A binder at this site must cover a largely nonpolar loop while accommodating the charged side chains of an adjoining helix. Burying hydrocarbon away from water is favorable, but burying an unpaired charge is costly.

The target is an Mth938-like domain-containing protein from Hyphomicrobiales: MSHRGSILATPSGVRKWPVTSFAEVTEDSLRPVIDEAGTIDFLLVGTGPDIAFFPPALREALKAAGITVEAMATGAAARTYNVLVAEERRVAAALIAVD

The starting design is a 94-residue minibinder: DEGRSRLKLLIRGMEYFLANPNEKKLAIPDLKEILKQAKEAGVSEEVIRVFEELIRDYIEVYKSKDVEEYKRKLRKLIEKGKRLYEKEFGRPFR

Here is the predicted structure of the unmutated complex.
Amino acid sequence: MSHRGSILATPSGVRKWPVTSFAEVTEDSLRPVIDEAGTIDFLLVGTGPDIAFFPPALREALKAAGITVEAMATGAAARTYNVLVAEERRVAAALIAVD
Amino acid sequence: DEGRSRLKLLIRGMEYFLANPNEKKLAIPDLKEILKQAKEAGVSEEVIRVFEELIRDYIEVYKSKDVEEYKRKLRKLIEKGKRLYEKEFGRPFR
């Protein structure tokens, strides 16, 4: 079921993400992911309809928390997330909405 | 498909550093990693060598004497990269 609006999915649950475009993504917007860092190995970032370049400073901040980032188009991120959850991998997803 | 998207991302990365020149400290490792991922996704060695040359060109741009020279050279390099992408994949860069 497609979710209207952007979402964060972490081990503790799925919630609305108050970010409407990838340009708005910051460390603060990803705070819920960072707060669960002990339970997350990988963050899948859906950057919208097309893949966008993930800021190096933000990638390093997540790496410092032990989280590896993989950025891709939102549809691909959602499908990959579902696969990795089914494999019981320690993953989160931050998905910019596509309409 | 994935390899092509990674090569597109390499060019998007150069655009990011054009808009954010003060963040270029990790550009070279990030661009090299993207190219490595494209190779792992099945992009041919011939195409990989073309984009390796693009990264070597970026390394020379990185050595620019000031921000204005960096931006000027990087704009030209981005256009070259887009032409190479369009040549190799037969589709417009968007």

All structures and binding outcomes here are computed, not measured. Every change is in the binder, and each mutant is built from and compared with the incumbent, the best design so far.

## Mutant 1

Problem: What does p.Lys8Asn + p.Glu23Val do to the starting design?

Solution: Predicted affinity is lower. Lys8, in helix 1, grazes target Asp50, and loop residue Glu23 grazes target Pro56. The mutant cannot be placed reliably, and such light contacts do not explain why.

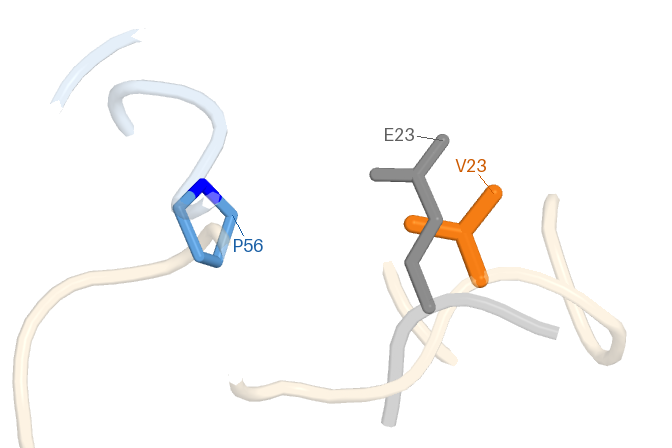
p.Glu23Val overlaid on the earlier pose near Pro56, with the old side chain gray, the new one orange and target residues blue. Here and below, any dashes link polar atoms that lie close in one sampled model; the text follows the consensus of the predictions, so the two can differ.

## Mutant 2

Problem: How does p.Ser5Val + p.Leu9Phe, both in helix 1, fare?

Solution: It ranks worse. Ser5 only brushes target Ile51, whereas Leu9 rests against target Ile51, Ala52 and Phe53. An aromatic ring may fit that loop poorly, but the mutant's pose is uncertain and Val5 could also be responsible.

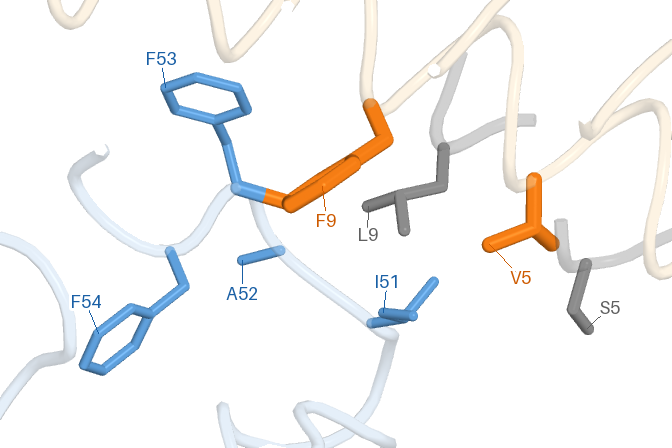
p.Ser5Val + p.Leu9Phe beside target Ile51, Ala52, Phe53 and Phe54.

## Mutant 3

Problem: What follows from p.Glu23Arg + p.Gln37Tyr?

Solution: The modelled interaction gets weaker. The charge reverses at position 23, near target Pro56, and a ring replaces Gln37 of helix 2, which has no lasting target contact. No dependable pose emerges to separate their effects.

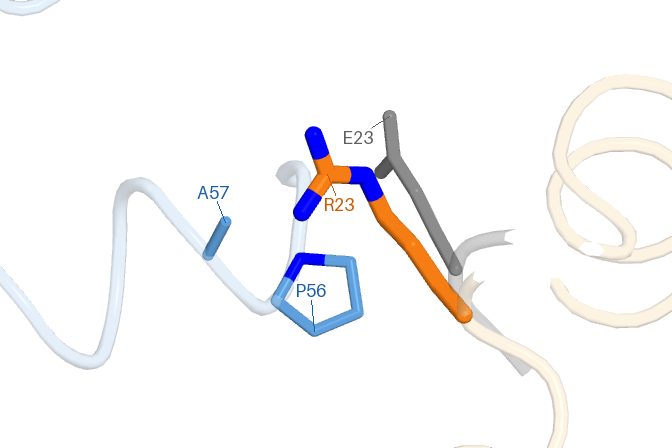
p.Glu23Arg overlaid on the earlier pose near target Pro56 and Ala57.

## Mutant 4

Problem: How does p.Leu9Val + p.Asp30Trp compare?

Solution: It is disfavored by the calculation. Valine shortens the side chain facing target Ile51 to Phe53, while tryptophan adds bulk where Asp30, in helix 2, meets target Pro56. Either could spoil the fit, though the placement is too uncertain to tell.

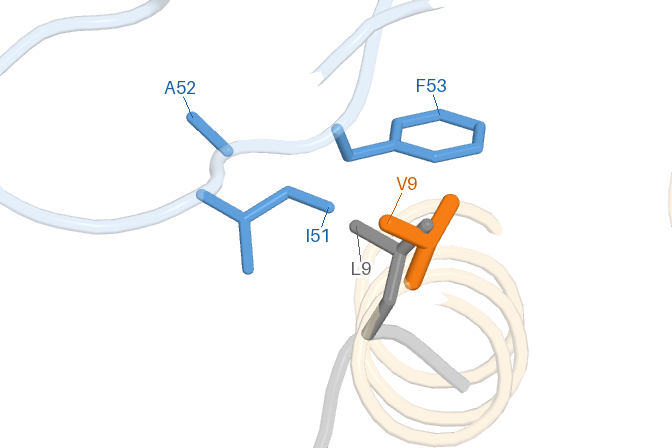
p.Leu9Val beside target Ile51, Ala52 and Phe53.

## Mutant 5

Problem: What is the effect of p.Phe17Leu + p.Leu26Tyr?

Solution: Predicted affinity is much higher, and both changes enter the incumbent. In helix 1, Phe17 lies against target Phe53 and Pro56, while Leu17 merely skims Pro56. In the loop, Tyr26 keeps leucine's contacts with target Pro56 and Glu60 and adds Ala57.

Unchanged residues gain too: Glu23 meets target Ala57 and hydrogen-bonds to its backbone, and Asp30 forms a salt bridge with target Arg59. Moving the aromatic bulk may let the binder settle against the target helix, although neither change is tested alone.

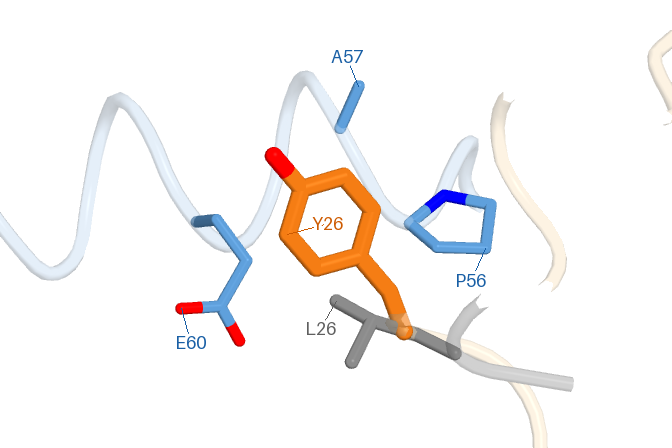
p.Leu26Tyr beside target Pro56, Ala57 and Glu60.

## Mutant 6

Problem: Where does p.Leu9Tyr + p.Glu23Met + p.Tyr26Glu + p.Asp30Thr rank?

Solution: It ranks far worse, with no trustworthy pose. Methionine and threonine lack the carboxylates that pair with the target's Ala57 backbone and Arg59. Glu26 could repel target Glu60, and Tyr9 could crowd the target loop. Any of these might contribute.

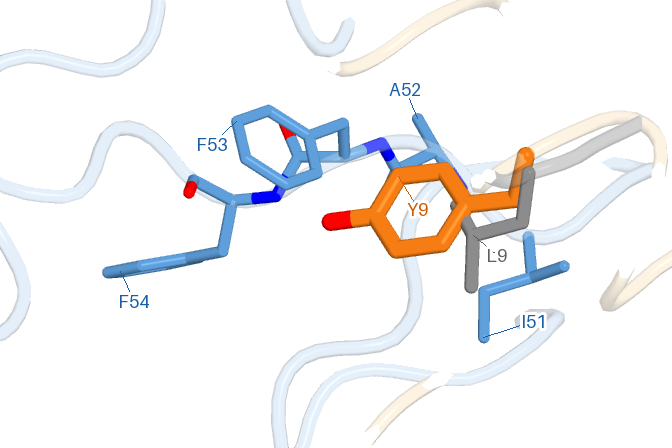
p.Leu9Tyr overlaid on the earlier pose near target Ile51 to Phe54.

## Mutant 7

Problem: What happens with p.Ile11Val + p.Ile34Val, each a methylene shorter?

Solution: The modelled interaction gets much weaker. Position 11, in helix 1, has no persistent target contact either way. In helix 2, Ile34 sits against target Phe53, which Val34 hardly reaches. That loss could matter, but so could altered packing within the binder around Val11.

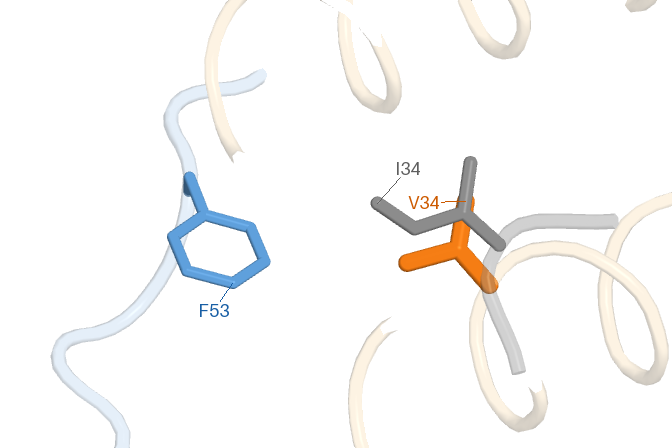
p.Ile34Val beside target Phe53.

## Mutant 8

Problem: How does the calculation treat p.Glu23Asp + p.Tyr58Phe?

Solution: The pair is disfavored. Asp23 retains the hydrogen bond to the target's Ala57 backbone, while its packing shifts from Ala57 to Pro56. Position 58, in helix 3, stays off the interface. These contacts offer no clear explanation; the lost hydroxyl may matter within the binder.

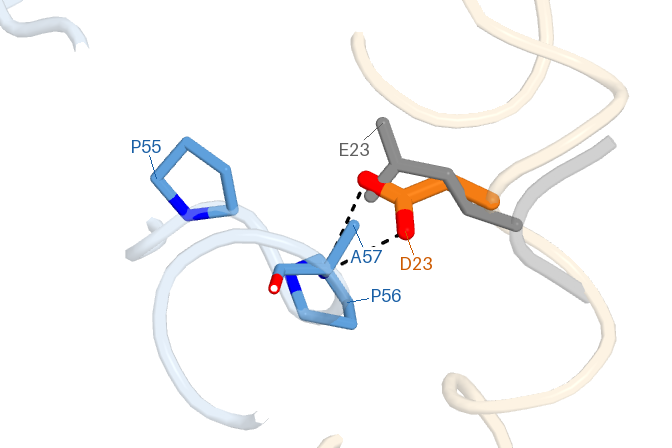
p.Glu23Asp beside target Pro55, Pro56 and Ala57.

## Mutant 9

Problem: What does p.Arg12Leu + p.Ile34Leu do?

Solution: Predicted affinity is lower. Arg12, in helix 1, lightly touches target Phe53, and Leu12 loses that contact. Leu34 meets the same ring as isoleucine does, so the cost may lie in its different branching or in the missing arginine.

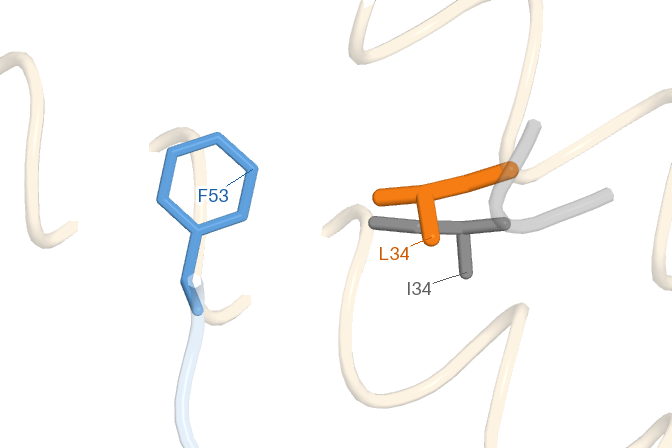
p.Ile34Leu beside target Phe53.

## Mutant 10

Problem: What results from p.Glu23Asp + p.Ile34Val?

Solution: The modelled interaction gets stronger, and both changes join the incumbent. Asp23 keeps the backbone hydrogen bond and contacts both Pro56 and Ala57 of the target, perhaps because a shorter acid fits more snugly. Val34 only grazes target Phe53, and Tyr26 loses its packing against target Pro56 and Ala57.

Each change appears earlier in a losing pair. Their partners there, Val11 and Phe58, may account for those losses, or these two may work only together.

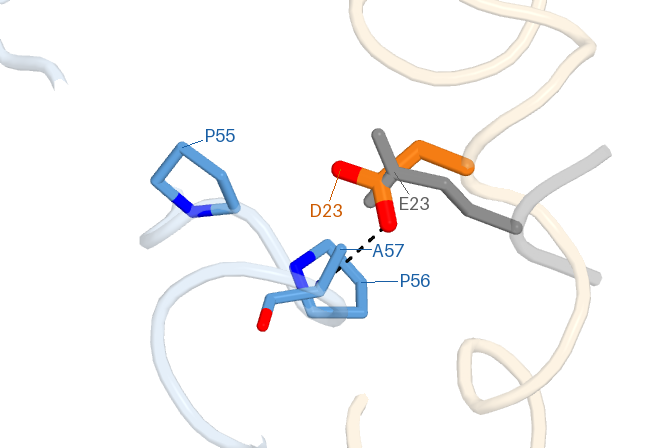
p.Glu23Asp beside target Pro55, Pro56 and Ala57.

## Mutant 11

Problem: How does p.Leu9Tyr + p.Arg12Gln + p.Gly13Lys + p.Asp30Trp fare?

Solution: It is strongly disfavored by the calculation, and its placement is unresolved. Leu9, Arg12, Gly13 and Asp30 all border target Phe53, so larger side chains at 9, 13 and 30 may crowd that ring. Tryptophan also cannot form the salt bridge to target Arg59.

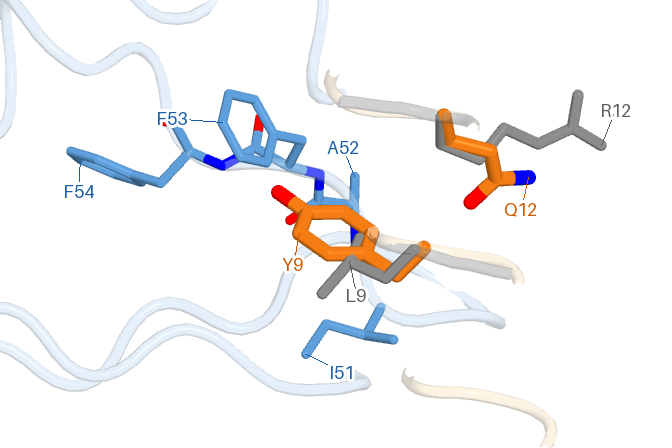
p.Leu9Tyr + p.Arg12Gln overlaid on the earlier pose near target Ile51 to Phe54.

## Mutant 12

Problem: What follows from p.Asp30Ser + p.Tyr58Phe?

Solution: Predicted affinity is much lower. Ser30 preserves aspartate's packing against target Phe53 and Pro56 but gives up the salt bridge to Arg59. Phe58 again stays clear of the target. Both mutants carrying it lose, so the salt bridge need not be the whole explanation.

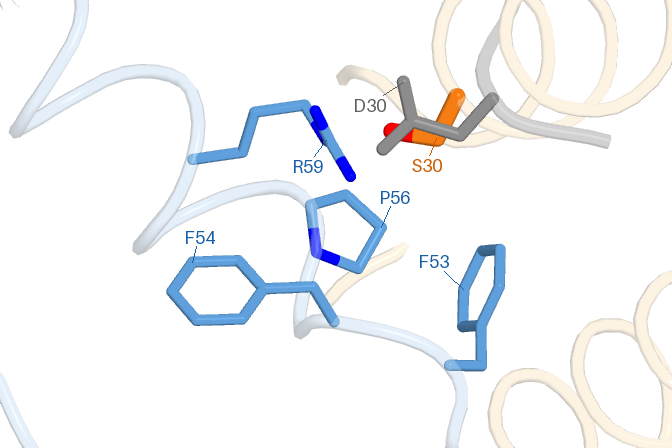
p.Asp30Ser beside target Phe53, Phe54, Pro56 and Arg59.

## Mutant 13

Problem: Where does p.Gly13Asn + p.Tyr16Trp + p.Asp23Ser + p.Asp30Phe rank?

Solution: Far worse, and no reliable pose is found. Tyr16, in helix 1, covers target Phe53, Pro55 and Pro56, offering a flat face to their rings. Larger residues at 13, 16 and 30 may obstruct this patch, while the acids that pair with target Ala57 and Arg59 both disappear.

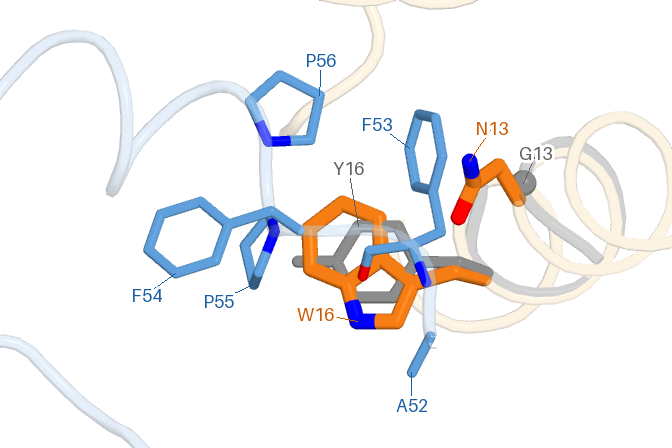
p.Gly13Asn + p.Tyr16Trp overlaid on the earlier pose near target Ala52 to Pro56.

## Mutant 14

Problem: What is the effect of p.Asp30Ser + p.Gly90Lys?

Solution: The modelled interaction gets weaker. Ser30 keeps target Pro56 but loses Phe53 and the Arg59 salt bridge. Loop position 90 makes no lasting target contact before or after. Elsewhere, Arg6 forms a salt bridge with target Glu70, Gln37 hydrogen-bonds to the target's Val69 backbone, and Tyr26 regains target Pro56. These gains evidently fall short of compensating.

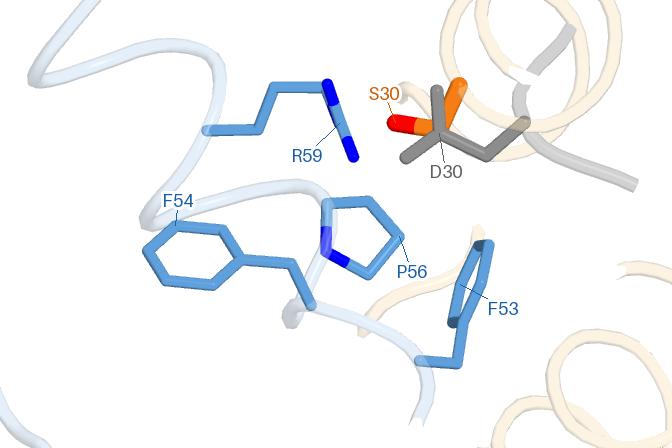
p.Asp30Ser beside target Phe53, Phe54, Pro56 and Arg59.

## Mutant 15

Problem: How does p.Leu9Phe + p.Tyr26His + p.Ala27Trp + p.Asp30Ala compare?

Solution: Predicted affinity is far lower. Ala27, in helix 2, just reaches target Pro56 and may leave no room for tryptophan. The mutant also alters the residues facing target Ile51 and Glu60 and removes the acid paired with Arg59. Its uncertain pose leaves the cause open.

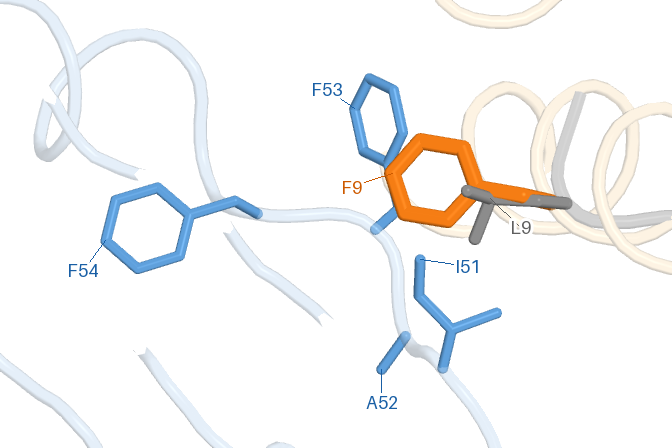
p.Leu9Phe overlaid on the earlier pose near target Ile51 to Phe54.

## Mutant 16

Problem: What results from p.Met14Leu + p.Asp30Ser + p.Glu33Leu + p.Phe51Met?

Solution: It is favored by the calculation, and all four changes enter the incumbent. Ser30 loses the salt bridge but still meets target Phe53 and Pro56. In helix 2, Glu33 has no steady target partner, whereas Leu33 lies against target Arg59.

Arginine has a hydrocarbon stem, and packing there may offset the lost charge pair, which would fit the losses of Ser30 without Leu33. However, binder Leu14 (helix 1) and Met51 (helix 3), both off the interface, could contribute through the fold.

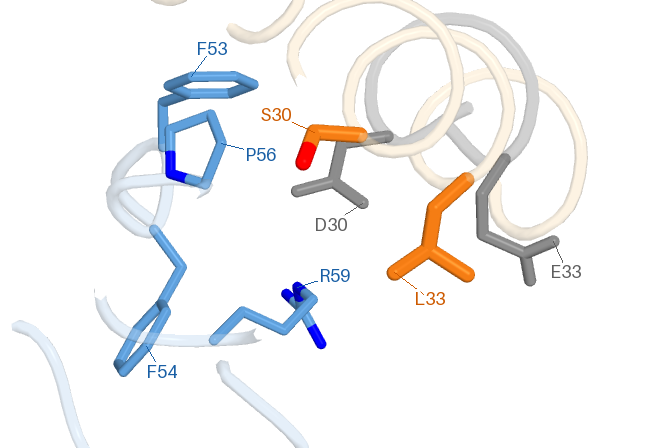
p.Asp30Ser + p.Glu33Leu beside target Phe53, Phe54, Pro56 and Arg59.

## Mutant 17

Problem: What does p.Leu9Val + p.Asp23Ser + p.Leu33Arg + p.Val34Leu do?

Solution: It ranks much worse. Val9 and Leu34 keep their predecessors' partners, but Ser23 loses the hydrogen bond and packing at target Pro56 and Ala57. Arg33 still touches target Arg59, now bringing positive charges together. Ser30 slips off target Pro56 and Leu31 off target Phe53, although Tyr26 regains Pro56 and Ala57. The lost hydrogen bond and charge repulsion are the likeliest causes.

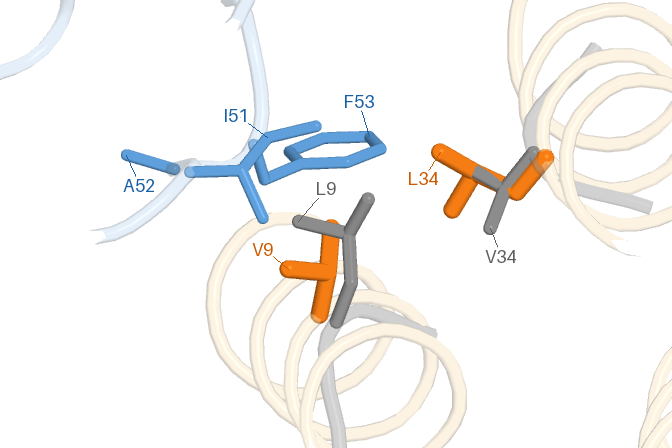
p.Leu9Val + p.Val34Leu beside target Ile51, Ala52 and Phe53.

## The final design

Mutant 16 is the overall best, with a confidently modelled interface and much higher predicted affinity than the start. It carries p.Met14Leu + p.Phe17Leu + p.Glu23Asp + p.Leu26Tyr + p.Asp30Ser + p.Glu33Leu + p.Ile34Val + p.Phe51Met.

Its sequence is: DEGRSRLKLLIRGLEYLLANPNDKKYAIPSLKLVLKQAKEAGVSEEVIRVMEELIRDYIEVYKSKDVEEYKRKLRKLIEKGKRLYEKEFGRPFR

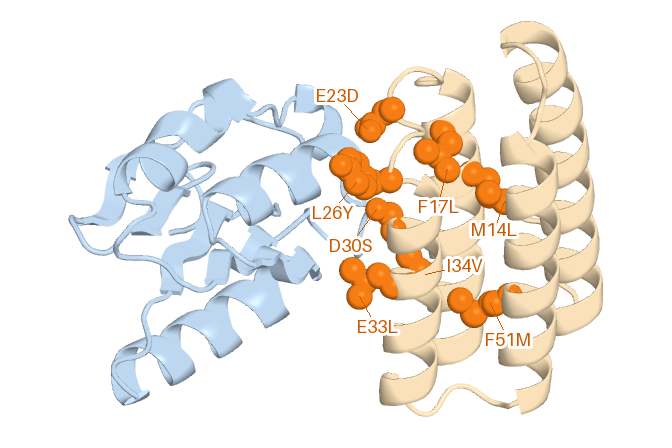
The final complex, with the target pale blue, the binder pale orange and side chains that differ from the start as orange spheres.

## What this target wants

The predictions favor close, mostly nonpolar coverage of target Phe53 and Pro56. Binder Leu9 spans target Ile51 to Phe53, and aromatic Tyr16 covers Phe53, Pro55 and Pro56. A small residue at 30 and aliphatic Leu31 and Val34 complete the packing around Phe53.

Along the target helix, they favor an acid at binder position 23 to hydrogen-bond with the Ala57 backbone, and tyrosine at 26 against Glu60, introduced together with leucine at 17. Target Arg59 can be met by a salt bridge from Asp30 or, as in the best design, by hydrocarbon packing from Leu33.

Disfavored mutants suggest avoiding replacement of Leu9, bulk at 13, 27 or 30, loss of the acid at 23, and positive charge at 33. Because every mutant combines changes, these preferences remain inferences.